Designing a nanobody against a ThuA-like domain-containing protein

The target, a ThuA-like domain-containing protein or one domain of it: MRALILSGAGRYADPWHPFAETSERLAGILRGQGLEVETSEDVDARLAALTEDDPDLLVLNVGDPAHTGEPDPEAEARGREGLLAYLGRGHPLLASHVTSTSLRGIPEWEAILGGVWVRGTTFHPDRGPATILVHPDRDPLVAGLGDFTVVDERYTDLRVDPAVVALASHEHEGREHPLIWARRYGDAKVFYDALGHDAASYDAPTHRRILERAVRWLVS

The starting nanobody: ELQLVESGGGLVQAGGSLTVSCAASGRTISTYDLGWSRQAPGKERELVAVIKRDGSTYYADTVKGRFTISRDNAKNTLYLQMNSLKPEDTAMYYCAAGDERRHELIYWGQGTQVTVSG

Folding the sequences together gives this model.
Amino acid sequence: MRALILSGAGRYADPWHPFAETSERLAGILRGQGLEVETSEDVDARLAALTEDDPDLLVLNVGDPAHTGEPDPEAEARGREGLLAYLGRGHPLLASHVTSTSLRGIPEWEAILGGVWVRGTTFHPDRGPATILVHPDRDPLVAGLGDFTVVDERYTDLRVDPAVVALASHEHEGREHPLIWARRYGDAKVFYDALGHDAASYDAPTHRRILERAVRWLVS
Amino acid sequence: ELQLVESGGGLVQAGGSLTVSCAASGRTISTYDLGWSRQAPGKERELVAVIKRDGSTYYADTVKGRFTISRDNAKNTLYLQMNSLKPEDTAMYYCAAGDERRHELIYWGQGTQVTVSG
């Protein structure tokens, strides 16, 4: 089984996220589940190639080109076509962290992911020790797992589809904020993990365990 | 409107040191998170270091222990002190400013070239 990680670089980079480091940590988790892993920084070309290319798992760990000031609507349109074709064939997607702010040139992205970062509304407290609430009674993916602490950002006030069932969340000012969920877009399995600002996020054993289970589910 | 201009790049021998600077104008940097990124010939731009409004810092593994990011809000200037330079540190160095907590628009400078020989 082959995984393709698209890793933020060039116009998909930003000055806050060490995409190469977090993509390598994700690659390690995928390899630990028996997948062959390719990581590519050629995000536009590889998205567009999905009209023909069928990895067994697509992983998106990319920034927002609007942040770098390098939009490319034609590349985005070809990437949209490729992504929709890939998902339309029922192939699975894992999206990581800041990718909820990305792919704004793809109108379907919020529906695919089950949520979106809303400029002017969504934010996070400063990166630091964060308590993550795990909900083991809501889905077998997190059965037997408990709350954990991670050094990371806690995405807050994401716009989240009401049908989403949070596998993990955090509390901020008396309200639950979803951070991790599994869903479907048509026949395609989709998993979003809002954690993953930098490599320290993957030092938390429970975070790695959730991702290991997610990968087995995604490719099953 | 925030404008960022890098300076201080140049040619330096392997093992040497260099400081690059980023002068901001149009707005004060005091309310921004700041960062340095770099782009080597034929490669993509990559993160080097971040300094947040609260003074906390982050460094890429490839530079940790050798590079120091700092800010001087009174001079409206960001710095990157580069020690123990290696040929692989050769790149165009770009400064950036934005609000990381809200993922606002990122302002970039035009870059300053650092070349490490030997």
């Amino acid at each position: 089984m082959r995984a393709l990680i698209l890793s933020g670089a060039g116009r998909y980079a930003d000055p806050w996220h060490p995409f190469a480091e977090t993509s390598e940590r994700l690659a390690g988790i995928l390899r630990g589940q028996g997948l062959e892993v390719e990581t590519s920084e050629d995000v536009d070309a590889r998205l567009a190639a999905l009209t023909e290319d069928d990895p067994d798992l697509l992983v998106l760990n990319v920034g927002d080109p609007a942040h770098t000031g390098e939009p490319d609507p034609e590349a985005e349109a070809r990437g949209r076509e490729g992504l929709l074709a890939y998902l339309g064939r029922g192939h699975p997607l894992l999206a990581s962290h800041v990718t909820s702010t990305s792919l704004r040139g793809i109108p379907e992205w919020e529906a695919i992911l089950g949520g979106v970062w809303v400029r002017g509304t969504t934010f996070h407290p400063d990166r630091g020790p964060a308590t993550i609430l795990v909900h083991p009674d809501r889905d077998p993916l997190v059965a037997g797992l408990g709350d954990f602490t991670v050094v990371d950002e806690r995405y807050t006030d994401l716009r989240v589809d009401p049908a989403v069932v949070a596998l993990a969340s955090h509390e901020h000012e008396g309200r639950e904020h979803p951070l991790i969920w599994a869903r479907r877009y048509g026949d395609a399995k989709v998993f979003y993990d809002a954690l993953g600002h930098d490599a320290a996020s993957y030092d938390a054993p429970t975070h790695r365990r959730i991702l290991e289970r997610a990968v087995r589910w995604l490719v099953s | 409107e925030l404008q960022l201009v890098e300076s201080g790049g140049g040619l330096v021998q392997a093992g040497g040191s260099l400081t690059v600077s980023c002068a901001a104008s149009g707005r004060t940097i005091s309310t921004y998170d700041l960062g340095w990124s770099r782009q080597a010939p034929g490669k993509e731009r990559e993160l080097v270091a971040v300094i947040k409004r609260d003074g906390s810092t982050y460094y890429a593994d490839t530079v940790k222990g050798r590079f120091t990011i700092s800010r001087d809000n009174a001079k409206n200037t960001l710095y990157l002190q580069m020690n123990s330079l290696k040929p692989e540190d050769t790149a165009m160095y770009y400064c950036a400013a934005g609000d990381e907590r809200r993922h606002e628009l990122i302002y970039w400078g035009q870059g300053t070239q650092v070349t490490v020989s030997g």

The site consists mostly of target loops. One carries Asp14, Pro15, Trp16 and His17, and another runs from Trp117 to Asp126. The target's His67, His97, Val98, Thr101, Glu153 and Tyr155 add to a surface that mixes aromatic rings with polar and acidic groups. The nanobody meets it with CDR3, helped by CDR1, CDR2 and several framework residues.

Numbering is sequential along each chain and follows no antibody scheme. All structures and outcomes are computed, and none is confirmed by experiment. Each candidate is made by mutating the incumbent, the best binder design so far.

The first candidate, E100S+R102Y, scores above the starting design and becomes the incumbent. In CDR3, Ser100 keeps the backbone hydrogen bond to target His124 and removes a negative charge from beside target Glu153. Binder Tyr102 lies against target Phe123, as the arginine does, and also reaches Thr122. The pose shifts, and binder Asp33 now hydrogen bonds to target Trp16. Relief of charge repulsion is a plausible cause, but the two mutations are not separated.

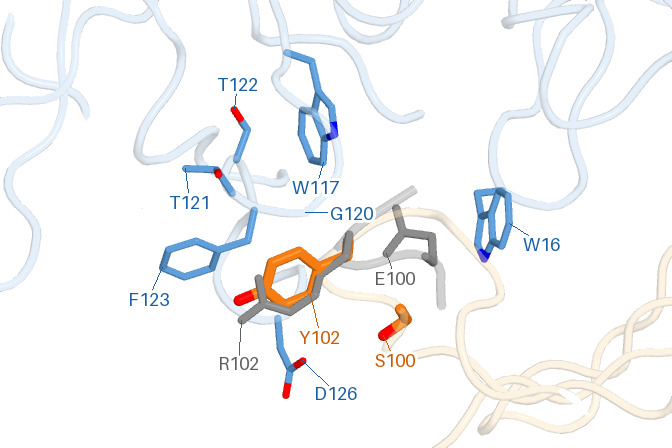
E100S+R102Y, with old side chains in gray, new ones in orange, and target residues including Trp16, Thr122 and Phe123 in blue. Only one of the repeated predictions is pictured each time, with dashes for its possible hydrogen bonds; the description keeps to bonds found in a majority of the models.

With H103Y, computed binding goes up sharply, and the mutation is carried forward. This CDR3 histidine already contacts the target's His17, Trp117, His124 and Tyr155. Tyrosine keeps those neighbours, adds Trp16, Val98 and Thr101, and hydrogen bonds to His17, His97, Glu153 and Tyr155. The longer aromatic side chain probably fills a pocket while bringing its hydroxyl within reach of the polar lining.

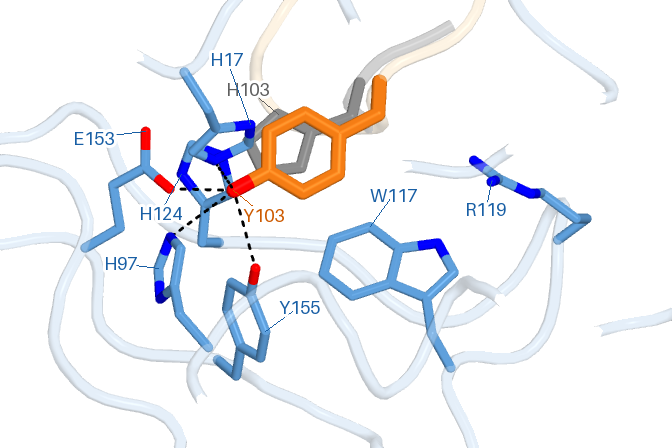
H103Y among target His17, His97, Trp117, His124, Glu153 and Tyr155.

I106T is predicted to be neutral, so the incumbent stays. Neither side chain holds a consistent contact with the target from this late CDR3 position, which fits the lack of effect.

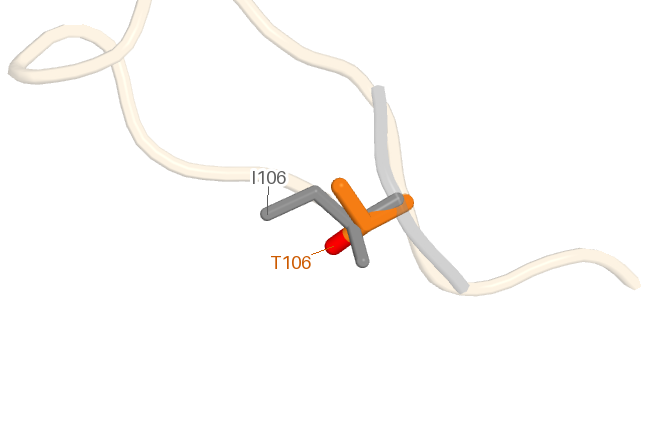
I106T, with no target residue near enough to be drawn.

The candidate T31D+K52R+Y58W+S100D scores below the incumbent. Binder position 31 makes no lasting contact, while Arg52 and Trp58 in CDR2 retain the contacts around target Pro15. Binder Asp100 touches target Trp16 but brings a carboxylate near Asp126 and Glu153, and framework Leu47 loses a backbone hydrogen bond with target Thr68. Either the repulsion or the lost bond could contribute.

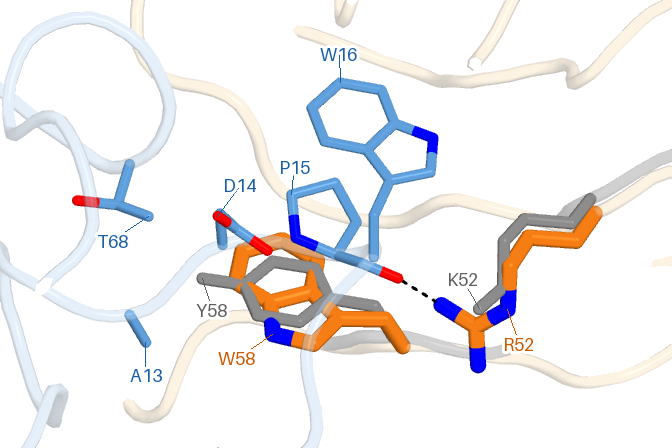
K52R+Y58W beside target Asp14, Pro15, Trp16 and Thr68.

Under D33R, the modelled interface deteriorates severely. The CDR1 aspartate hydrogen bonds to target Trp16, whereas arginine merely rests against it. CDR3 suffers too, as Ser100 loses its bond to target His124 and Tyr103 its bond to target His17. A short acceptor suits the NH of an indole ring, and a long cation probably disturbs how the whole binder sits.

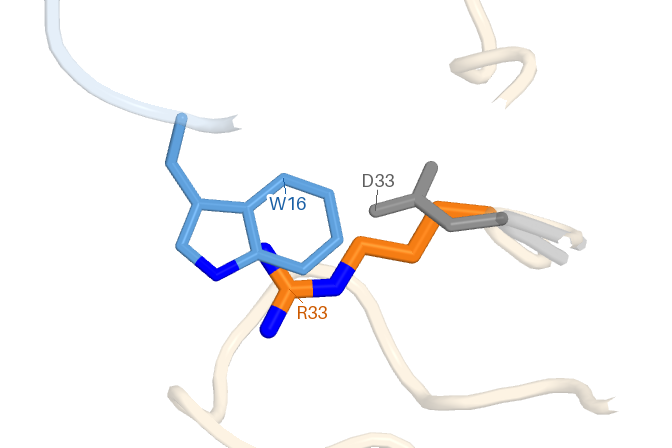
D33R next to target Trp16.

The reversion Y102R leaves computed binding essentially unchanged and is not adopted. Both side chains lie against target Phe123. This tolerance suggests that the first candidate's gain owes more to E100S, although the background now differs.

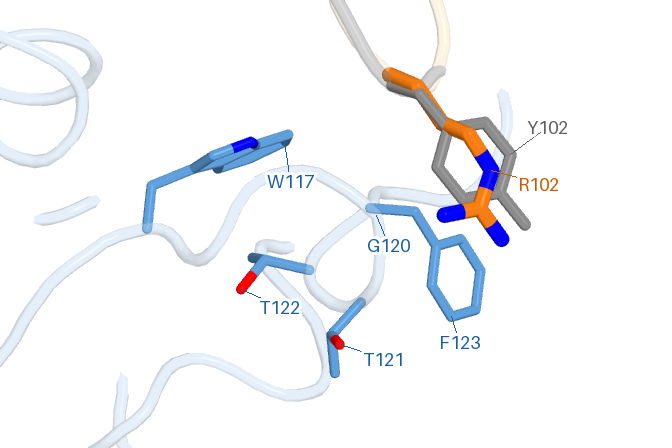
Y102R with target Trp117 and Gly120 through Phe123.

Taken as a pair, K52R+Y58W is predicted to be deleterious. Arginine bonds to the backbone of target Pro15 just as lysine does, and tryptophan covers Asp14 and Pro15 just as tyrosine does. The larger residues gain nothing here, and the bond from binder Leu47 to target Thr68 disappears again. The earlier loss involving this pair therefore cannot be blamed on Asp100 alone.

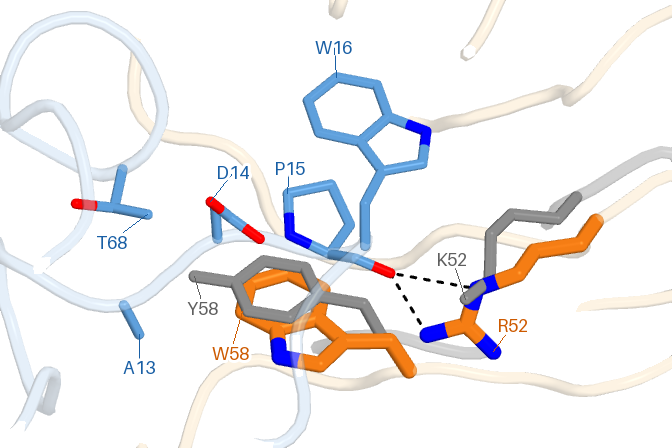
K52R+Y58W near target Ala13 through Trp16 and Thr68.

V50I+Y58V+S100G+E104R scores far below the incumbent. Beforehand, binder Val50 and Tyr58 sit against target Pro15, binder Ser100 bonds to target His124, and binder Glu104 only grazes the site. The mutated nanobody cannot be placed reliably on the target, so there are no new contacts to explain the loss.

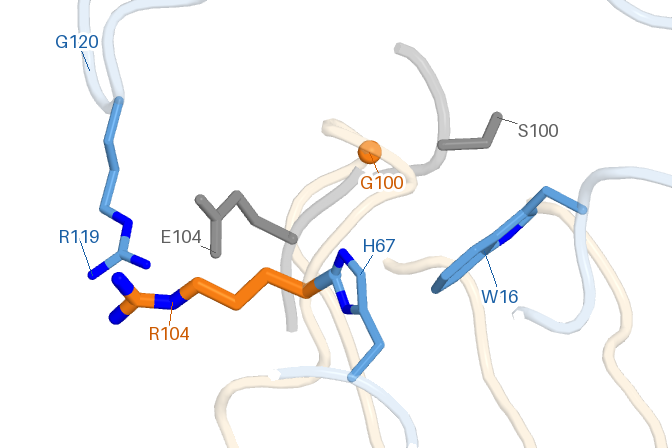
S100G+E104R with target Trp16, His67, Arg119 and Gly120.

Computed binding goes down steeply with T31S+S100D+Y102R+Y103N. Binder Asn103 retains backbone hydrogen bonds and touches target Trp16 and Trp117, but lacks the tyrosine's side-chain bonds and much of its packing. Binder Asp100 again approaches the like-charged target Asp126. Since position 31 has no stable contact and Y102R alone is neutral, an underfilled pocket and repulsion are the likelier causes.

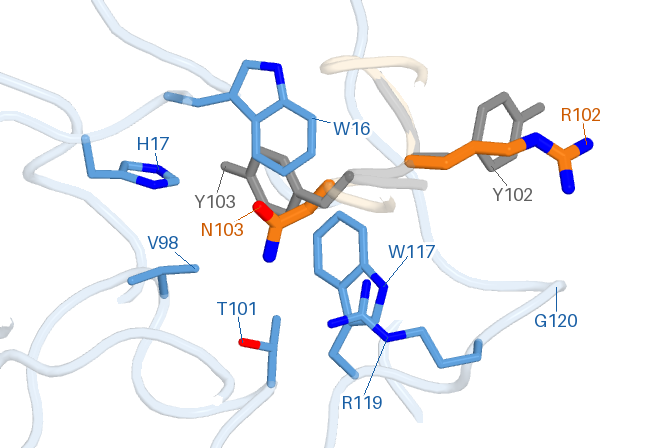
Y102R+Y103N with target Trp16, His17, Val98, Trp117 and Arg119.

The modelled interface deteriorates with R53Y+Y58F+R101Q+Y103E. In CDR2, Tyr53 gives up a salt bridge to target Asp126, while Phe58 preserves the old contacts. In CDR3, Gln101 keeps the backbone pairing with target His124 and adds a hydrogen bond to Asp126. Binder Glu103 bonds to target His17 and His124, but touches less of the pocket and sits near the acidic Glu153. These polar bonds may soften the loss, though no mutation is isolated.

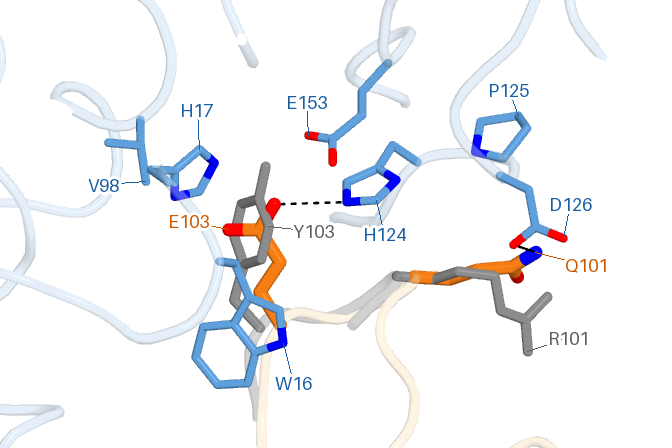
R101Q+Y103E with target His17, His124, Asp126 and Glu153.

R101H+E104W is predicted to be strongly deleterious. In the incumbent, Arg101 lies along target His124, backbone bonded to backbone, and Glu104 brushes target Trp16, Arg119 and Gly120. The candidate has no dependable bound arrangement, so the cause stays open. Both candidates with this problem replace Glu104, which is suggestive but not proof.

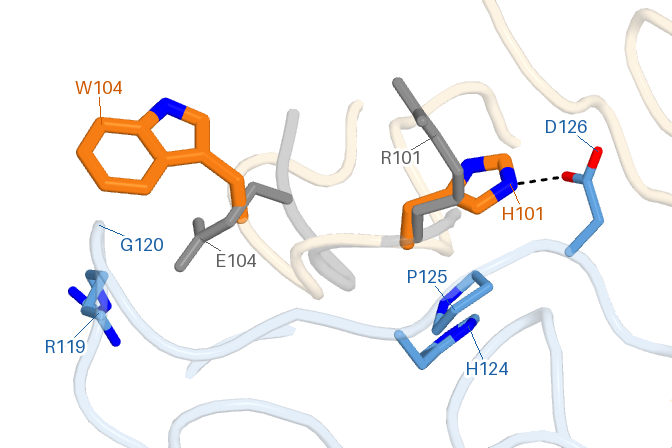
R101H+E104W with target Arg119, Gly120, His124 and Asp126.

With K52R+S56G+Y58W+I106T, the modelled interface improves, and all four mutations enter the incumbent. Binder Trp58 now hydrogen bonds to the backbone of target Asp14, and binder Arg52 leans on target Trp16 while keeping its bond to Pro15. Positions 56 and 106 make no persistent contact. Recall that K52R+Y58W alone is deleterious and I106T alone is neutral. Gly56 may let CDR2 adjust to its larger side chains, but the credit belongs to the combination.

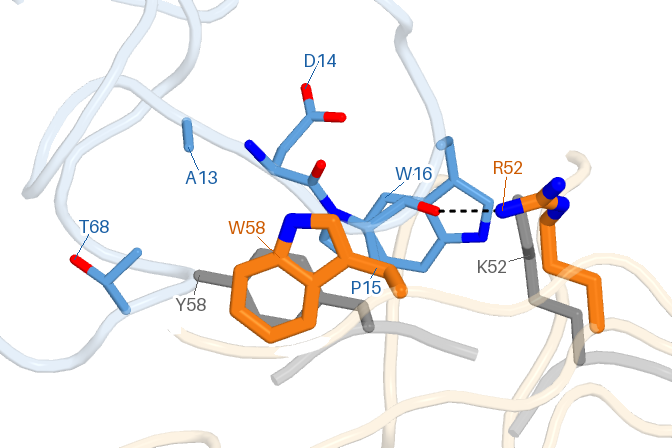
K52R+Y58W alongside target Asp14, Pro15 and Trp16.

The single mutation Y103R scores far below this incumbent. Arginine forms a salt bridge with target Glu153 and a hydrogen bond to His124. However, it loses contact with Val98, Thr101 and Tyr155, along with the bonds to His17 and Arg119. Complementary charge apparently cannot replace the fit of the tyrosine ring and hydroxyl.

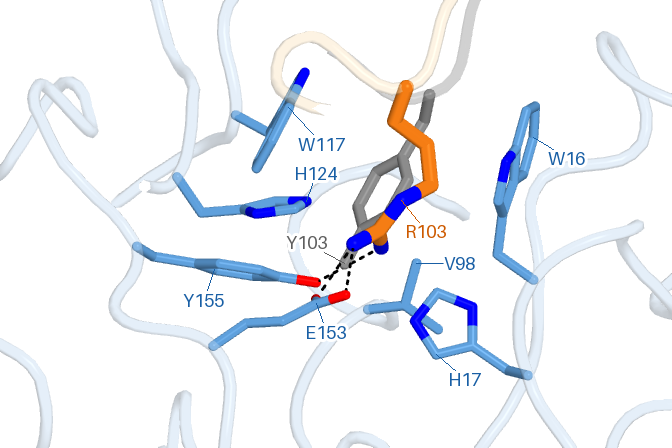
Y103R among target Trp16, His17, Trp117, His124, Glu153 and Tyr155.

For T31D+G56S+S100E+Y102R, computed binding goes down by a wide margin. Binder Glu100 keeps the serine's contacts but returns a negative charge to the vicinity of target Glu153. Binder Asp33 loses its bond to target Trp16, and binder Glu104 loses the salt bridge it makes to target Arg119 in the incumbent. Repulsion may be responsible, as may removing Gly56 while Arg52 and Trp58 remain.

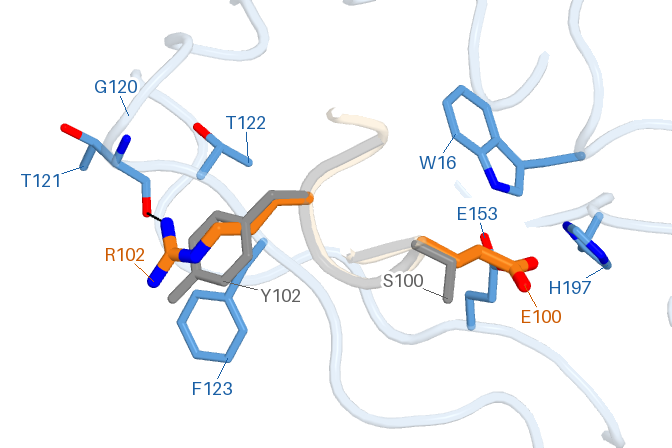
S100E+Y102R with target Trp16, Phe123 and Glu153.

Y102R, tried alone in the newer background, scores level with the incumbent, which is retained. Arginine keeps the contact with target Phe123 and adds a hydrogen bond to the Gly120 backbone, while binder Glu104 loses its salt bridge to target Arg119. The gains and losses may cancel.

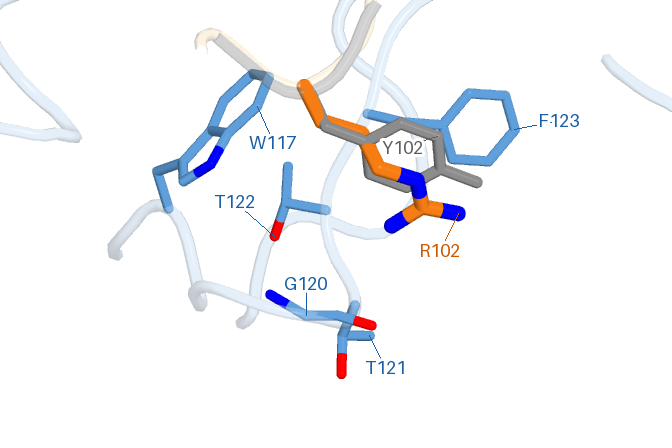
Y102R beside target Gly120, Thr122 and Phe123.

D33I+Y103M is predicted to be highly deleterious. Binder Ile33 touches target Trp16, but its side chain cannot hydrogen bond. Binder Met103 reaches target Trp16, Val98 and Trp117 with none of the tyrosine's side-chain bonds, and several CDR2 contacts also vanish. Hydrophobic contact alone seems insufficient, although the cost of each mutation is unknown.

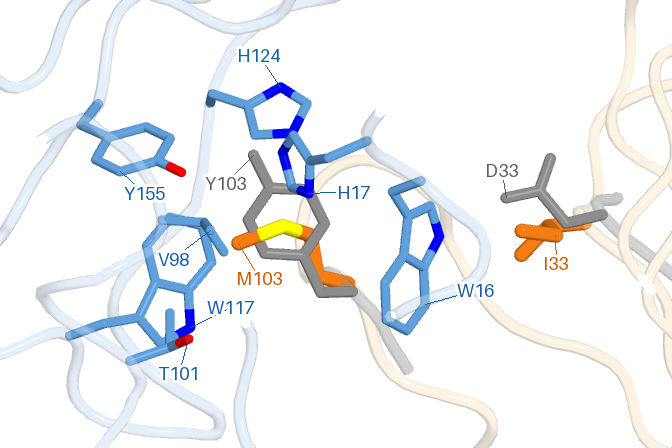
D33I+Y103M with target Trp16, His17, Val98, Trp117 and Tyr155.

The best design overall carries K52R+S56G+Y58W+E100S+R102Y+H103Y+I106T. It scores far above the start, and its interface is predicted with confidence.

Its sequence: ELQLVESGGGLVQAGGSLTVSCAASGRTISTYDLGWSRQAPGKERELVAVIRRDGGTWYADTVKGRFTISRDNAKNTLYLQMNSLKPEDTAMYYCAAGDSRYYELTYWGQGTQVTVSG

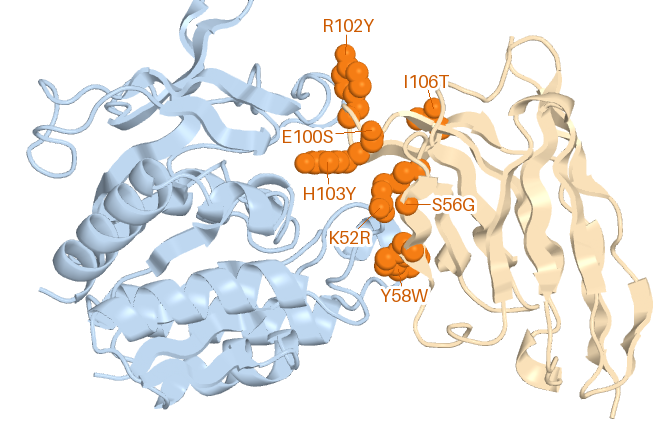
The whole final complex, with the target in pale blue, the binder in pale orange, and side chains that differ from the start as orange spheres.

Above all, the predictions favor tyrosine at binder position 103, where it fits among the target's aromatic residues and hydrogen bonds to His17, Glu153 and Tyr155. They also favor a short acceptor, Asp33, facing target Trp16, and probably a small uncharged residue such as serine at 100. Binder positions 100 and 101 hold target His124 through backbone bonds. Arg53 and Glu104 supply salt bridges to target Asp126 and Arg119, though neither is tested alone.

An aromatic residue at binder position 58 covers target Asp14 and Pro15, but Trp58 and Arg52 are favored only in the company of Gly56 and Thr106. Position 102 accepts tyrosine or arginine, and 106 accepts isoleucine or threonine. The predictions argue against an acid at 100, and against trading the hydrogen bonds of Asp33 or Tyr103 for positive charge or plain hydrophobic bulk.